Q: The target is the YubB ferredoxin-like domain-containing protein from Weeksellaceae: MANWCNNNVTFEGIEEQIQEVDTIFQKMIDKEQQEECGQLPNFIKEGNTYFFSIDQQGEGIYRYETKWVPNLEEVREIAQKVGITDFVHEYEELGNLIYGQAIYKEGTLIEYDLEDEDFEQYQWNEDDGTYTFAEEIYHSEWEILALLLEDRINNTK

The starting design is a 64-residue minibinder: GPASREEMRQMFLAAAAEQGVPNAEELFVQFYDRTDARGLLPNMEPPLADYLIRKWLRRYKRRQ

The predicted pose of the binder on its target:
Amino acid sequence: MANWCNNNVTFEGIEEQIQEVDTIFQKMIDKEQQEECGQLPNFIKEGNTYFFSIDQQGEGIYRYETKWVPNLEEVREIAQKVGITDFVHEYEELGNLIYGQAIYKEGTLIEYDLEDEDFEQYQWNEDDGTYTFAEEIYHSEWEILALLLEDRINNTK
Amino acid sequence: GPASREEMRQMFLAAAAEQGVPNAEELFVQFYDRTDARGLLPNMEPPLADYLIRKWLRRYKRRQ
Repeated sequence: MANWCNNNVTFEGIEEQIQEVDTIFQKMIDKEQQEECGQLPNFIKEGNTYFFSIDQQGEGIYRYETKWVPNLEEVREIAQKVGITDFVHEYEELGNLIYGQAIYKEGTLIEYDLEDEDFEQYQWNEDDGTYTFAEEIYHSEWEILALLLEDRINNTK
Repeated sequence: GPASREEMRQMFLAAAAEQGVPNAEELFVQFYDRTDARGLLPNMEPPLADYLIRKWLRRYKRRQ
């Protein structure tokens, strides 16, 4: 049984580039409905991480699942094919402690990931189902993870 | 199924060689022991193992 990693990709480019991205993703969406299996763009001949459950959130903005791990290289290949130089690829699979984002800027991909130390900075309160982080109470683990990731991005630039 | 210790070792050594990281045997032990301590070994299917190995090596290189 595969663990599903959640992905959200936001591409940035001129209108023609975004339309080309949208065409690539729409073809995969249509084919996934027909074949009921994971998809790759036709120009990626040997990919290890297919796109599943592809959902368009907006022009150049896609949410989808991958088995086990985020498909960073495949998204990079799409950007390279279209000539896009900027995107943000967010990903999460907390069962295997995967939470992060890859920022593609001017052809360079930089990964920002939470590490063991980050997951140790907050504590679940079994008694009331809340979390304690930085001496404050949170009702959402996701809120804390987002703050931790933002801190890493700001501190490693 | 999950990759064995030996399969992960071979994957780690190969990735380390690709990235020019020396002392791969000793580094593998560190990676493996840490991964075990995190409770991730039962879930280490080859795609996850490859991803985590490469991520660990990139972090290691940045700190050198």

A: Every structure and binding outcome here is predicted rather than measured.

Q: What does Arg38Tyr/Leu48Tyr do to the starting binder?

A: Predicted binding stays about the same. In helix 2, binder residue 38 trades a salt bridge with target Asp116 for a hydrogen bond to target Glu120. In helix 3, Tyr48 keeps leucine's contacts with target Val69 and Asn96, reaches Ile98 and hydrogen-bonds to the Asn96 backbone. Binder Arg34 also gains a salt bridge with target Glu117. Gains and losses may cancel, and the starting design remains the running best.

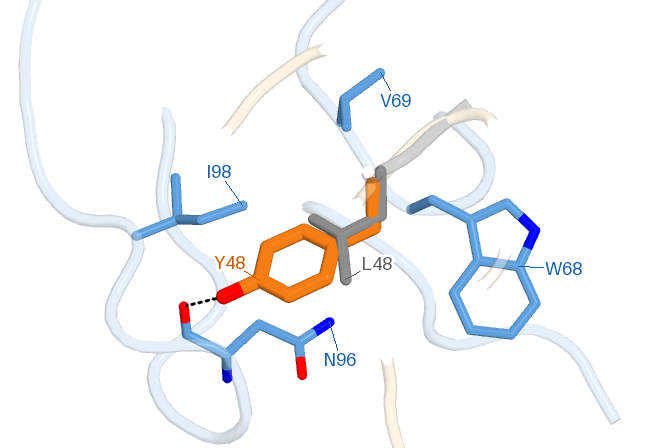
Leu48Tyr is shown with target Trp68, Val69, Asn96 and Ile98, with the old side chain gray, the new one orange and target residues blue. Only one of the repeated predictions is pictured each time, with dashes for its possible hydrogen bonds; some don't hold up in repeat predictions, and the text doesn't count them.

Q: What about Arg34Lys, in helix 2?

A: It makes no real difference to predicted binding. Like arginine, lysine lies against target Asp116 and forms a salt bridge with it, so either long, positively charged side chain seems to serve. The running best keeps Arg34.

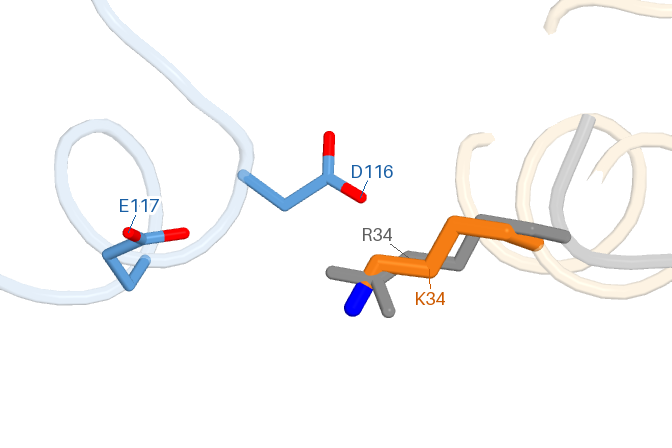
Arg34Lys is shown beside target Asp116 and Glu117.

Q: And the same exchange in helix 3, Arg58Lys?

A: Predicted binding is again essentially unchanged. Both residues form a salt bridge with target Glu111, which suggests that this pairing depends more on charge than on the shape of the charged group. Arg58 stays.

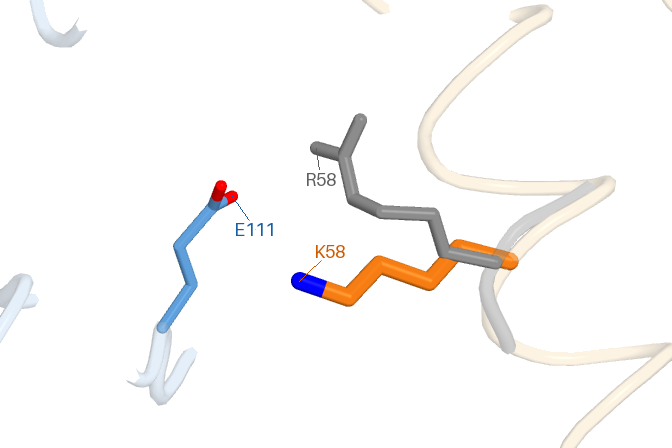
Arg58Lys is shown with target Glu111.

Q: How does Val29Arg fare?

A: The variant is level with the running best in predicted binding. Neither valine nor arginine at this helix 2 position makes a lasting contact with the target, which probably explains why such a change in size and charge matters so little. It is not carried forward.

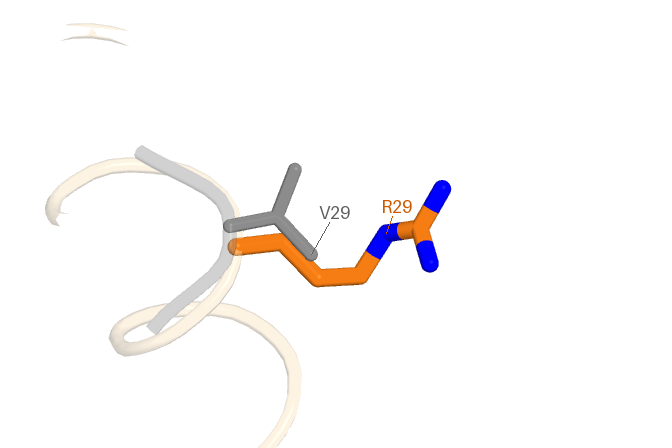
Val29Arg is shown with no target residue near enough to draw.

Q: What happens with Pro47Ile, in helix 3?

A: Predicted binding is stronger. Proline rests against target Trp68, while isoleucine touches both Trp68 and its neighbor Val69. The larger, branched side chain plausibly covers more of this hydrophobic patch, shielding it from water. This variant becomes the running best.

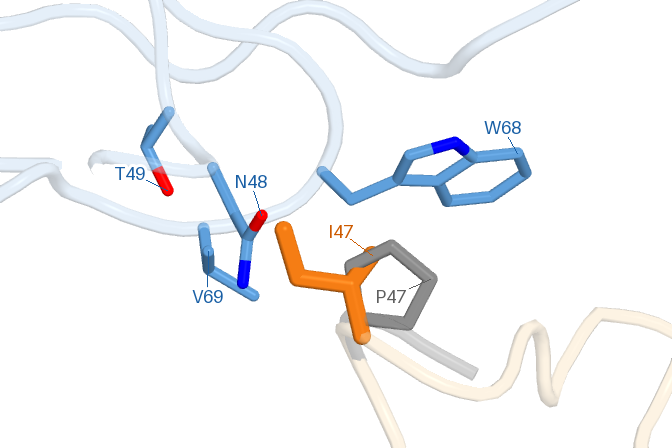
Pro47Ile is shown with target Asn48, Thr49, Trp68 and Val69.

Q: With Ile47 in place, what does Arg59Ala do?

A: It makes predicted binding much stronger. In helix 3, Arg59 forms salt bridges with target Glu115 and Glu117, whereas alanine only grazes Glu115, so the local contacts do not explain the gain. Elsewhere, binder Arg38 and Lys55 gain hydrogen bonds to the backbones of target Asp116 and Leu97, respectively, and binder Asn43 meets target Trp68. Removing the long side chain may let the rest of the interface settle more closely. The running best now carries Pro47Ile/Arg59Ala.

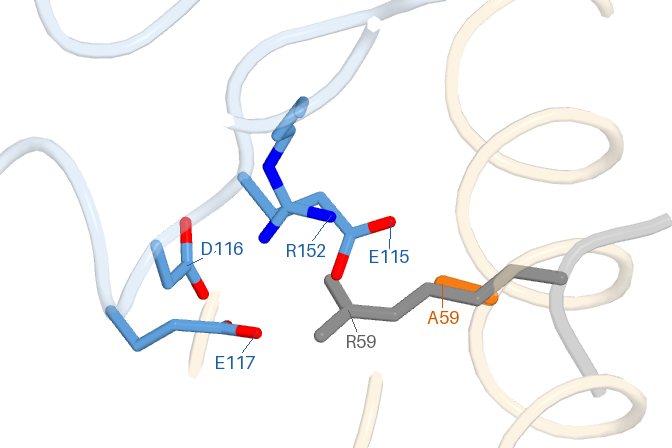
Arg59Ala is shown with target Glu115, Asp116, Glu117 and Arg152.

Q: How does Arg38Asn/Leu40Thr compare with that?

A: Predicted binding is much weaker, and the binder sits differently on the target. In the running best, Arg38 lies against target Leu97 and Asp116 and forms salt bridges with Asp116 and Glu120, while the binder's loop residue Leu40 touches target Asn96. In the variant, Asn38 only brushes target Lys67, and Thr40 skims Lys67 and Trp68. The smaller polar side chains may fail to hold the original arrangement, though their separate effects are unknown. Neither is kept.

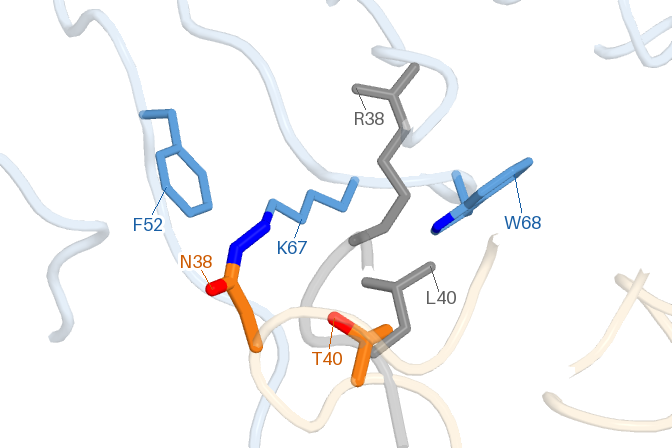
Arg38Asn/Leu40Thr is shown near target Phe52, Lys67 and Trp68, with the old binder laid onto the new pose.

Q: What comes of Tyr51Leu, in helix 3?

A: Much weaker predicted binding. Tyrosine spans target Val69, Pro70 and Ile98, while leucine keeps Val69 and Ile98 but loses Pro70. Hydrophobic character alone appears insufficient here, and the reach and flat face of the ring probably matter. The running best retains Tyr51.

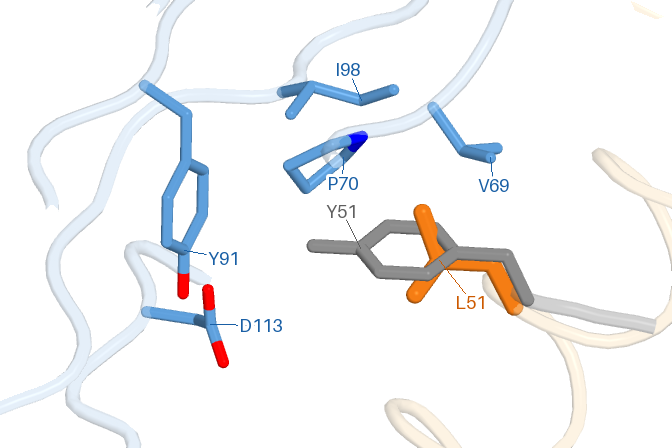
Tyr51Leu is shown with target Val69, Pro70, Tyr91, Ile98 and Asp113.

Q: And Lys55His/Ala59Leu, further along that helix?

A: Predicted binding is far weaker, and the binder cannot be placed reliably, so the new contacts are unknown. In the running best, Lys55 hydrogen-bonds to the backbones of target Leu97 and Leu114 and lies along Asp113, while Ala59 just reaches target Glu115. Histidine may be too short for those bonds, and leucine may restore unwelcome bulk, but this pair cannot separate the two ideas. Both substitutions are dropped.

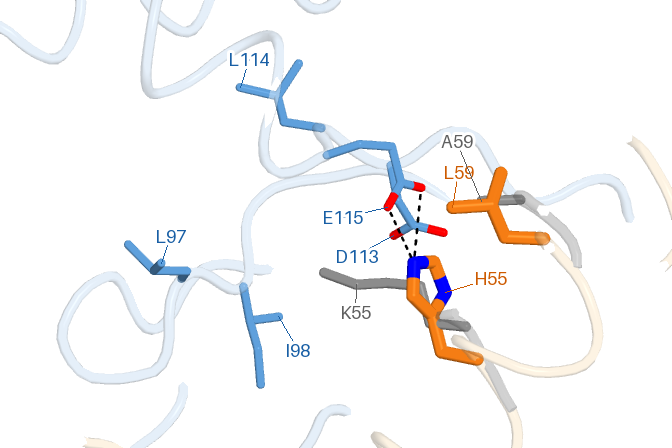
Lys55His/Ala59Leu is shown with target Leu97, Ile98, Asp113, Leu114 and Glu115.

Q: What is the effect of Pro2Val?

A: Predicted binding holds about steady. The position lies in a loop at the binder's amino terminus, where neither residue engages the target consistently. The running best is unchanged.

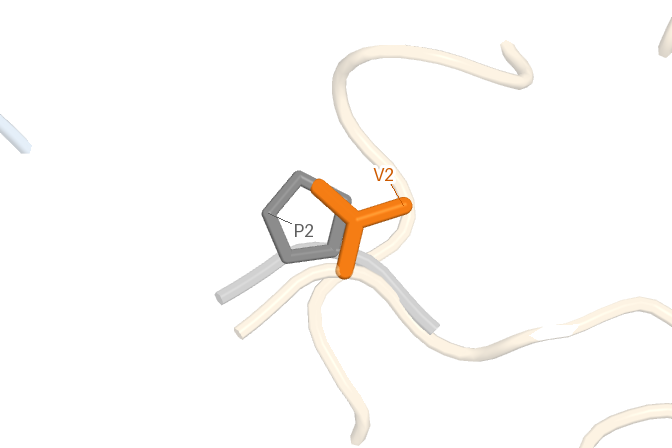
Pro2Val is shown, with the target too distant to be drawn.

Q: How about Lys55Leu on its own?

A: This variant has weaker predicted binding. Leucine still touches target Asp113, but it has no amino group to donate hydrogen bonds to the Leu97 and Leu114 backbones, and that loss is the likely cause. Elsewhere, binder Arg58 gains packing against target Glu111, while binder Asn43 loses touch with target Trp68. Lys55 stays.

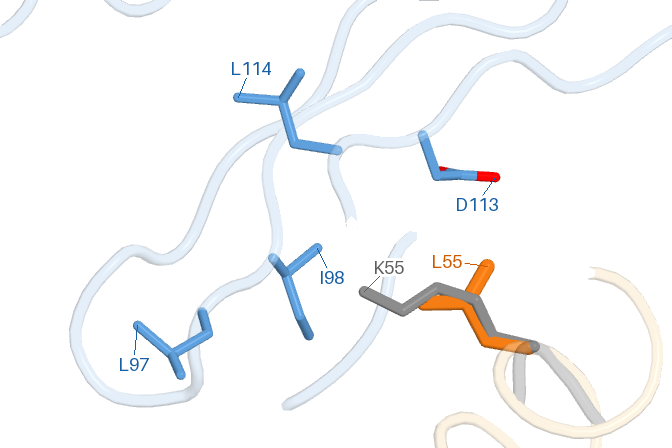
Lys55Leu is shown with target Leu97, Ile98, Asp113 and Leu114.

Q: Where does Arg58Tyr leave the design?

A: With weaker predicted binding. In the running best, Arg58 forms salt bridges with target Glu111 and Asp113. Tyrosine leans on Glu111 and hydrogen-bonds to its backbone, but offers no charge to either acid. Since lysine is tolerated here in the starting design, positive charge seems to be what counts. Arg58 is retained.

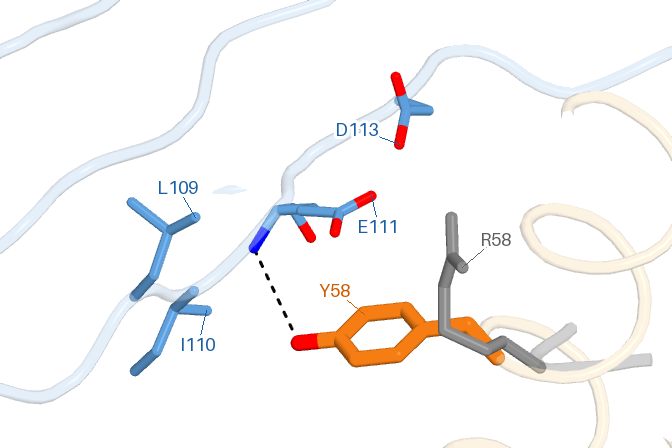
Arg58Tyr is shown with target Leu109, Ile110, Glu111 and Asp113.

Q: What does Leu48Arg/Arg58Asn give?

A: Predicted binding becomes much weaker, with no trustworthy arrangement of the complex from which to read contacts. Binder Leu48 otherwise sits against target Trp68, Val69 and Asn96, a largely nonpolar setting that probably suits a charged arginine poorly. Asparagine at 58 meanwhile removes the charge that pairs with target Glu111 and Asp113. Either or both could be responsible, and neither is carried forward.

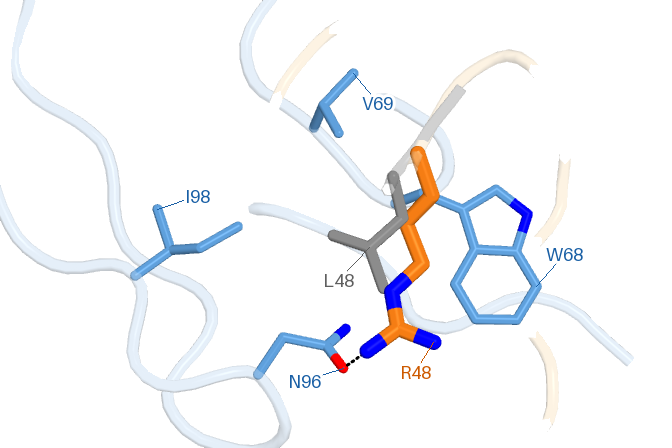
Leu48Arg is shown with target Trp68, Val69, Asn96 and Ile98.

Q: And Leu40Val/Arg63Met?

A: The pair is far weaker than the running best in predicted binding. Valine in the binder's loop still touches target Asn96, as leucine does. In helix 3, Arg63 has only a glancing contact with target Glu115, and methionine makes no lasting one. These small differences do not account for so large a drop, and neither substitution can be singled out. Leu40 and Arg63 remain.

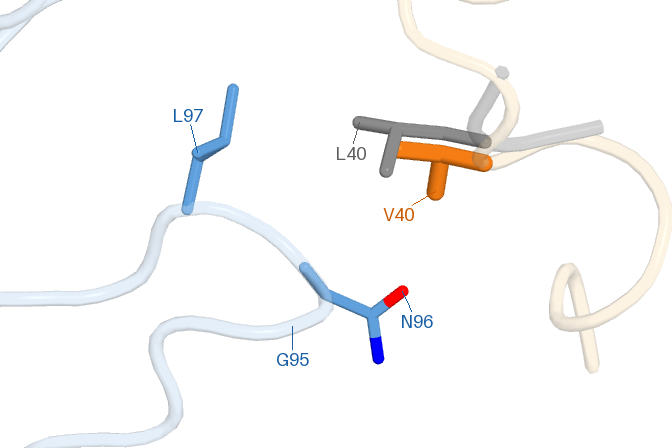
Leu40Val is shown with target Gly95, Asn96 and Leu97.

Q: How does Gln19Met/Arg38Leu turn out?

A: Predicted binding is stronger. Leu38 keeps arginine's packing against target Leu97 and Asp116, while giving up the salt bridges with Asp116 and Glu120 and the hydrogen bond to the Asp116 backbone. Binder Asn43 also loses its contact with target Trp68. Position 19, in helix 1, has no persistent target contact before or after. Nonpolar packing may be enough at 38, or methionine may help the binder's own fold, but no variant isolates either. Both join the running best.

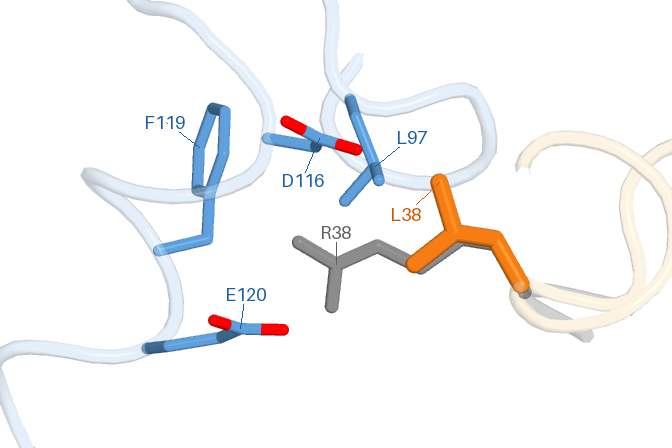
Arg38Leu is shown with target Leu97, Asp116, Phe119 and Glu120.

Q: What happens with Leu48Phe/Arg62Leu, both in helix 3?

A: The result is weaker predicted binding. Phe48 keeps the contacts with target Trp68, Val69 and Asn96 and adds Ile98. Leu62 no longer engages the target, losing arginine's salt bridge with Glu115 along with its closeness to the like-charged Arg152. Binder Ala59 and Arg63 also lose their contacts with target Glu115, and Lys55 loses its hydrogen bond to target Leu97. The larger ring or the missing charge may shift the helix, although the earlier pair containing Tyr48 tolerates a ring there. Neither substitution is kept.

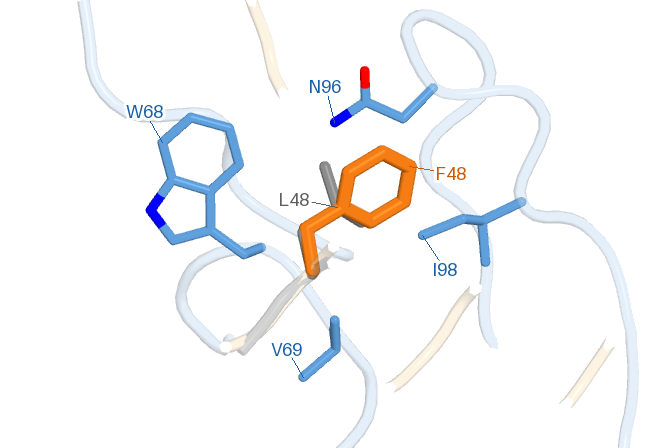
Leu48Phe is shown with target Trp68, Val69, Asn96 and Ile98.

Q: Which design is best overall?

A: The one carrying Gln19Met/Arg38Leu/Pro47Ile/Arg59Ala. Its predicted binding is much stronger than the starting design's, and its interface is modelled with confidence.

Its sequence is: GPASREEMRQMFLAAAAEMGVPNAEELFVQFYDRTDALGLLPNMEPILADYLIRKWLRAYKRRQ

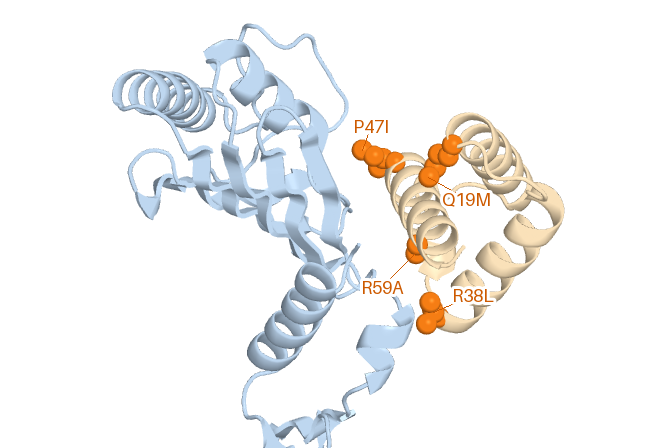
The whole final complex is shown with the target pale blue, the binder pale orange and the side chains that differ from the start as orange spheres.

Q: What does this target want from a binder?

A: The predictions favor a helix that covers the target's Trp68, Val69, Pro70 and Ile98 with hydrophobic side chains: isoleucine at binder position 47, leucine at 48 and the tyrosine ring at 51. Alongside, binder Leu40 and Asn43 meet target Asn96, and binder Leu38 lies against target Leu97 and Asp116.

They also favor well-placed positive charges along the target's acidic stretch. Binder Lys55 supplies hydrogen bonds to the target backbone, Arg58 pairs with target Glu111 and Asp113, and arginine or lysine at 34 pairs with target Asp116. Binder Arg62 and Arg63 pair with target Glu115, though neither is tested alone. Position 59 does better with a small alanine, despite the salt bridges arginine can make there.

The predictions argue against leucine at 51 or 55 and against removing the charge at 58. With less certainty, since the evidence comes from paired substitutions, they also disfavor shorter side chains at 40, asparagine at 38, arginine at 48 and leucine at 59 or 62.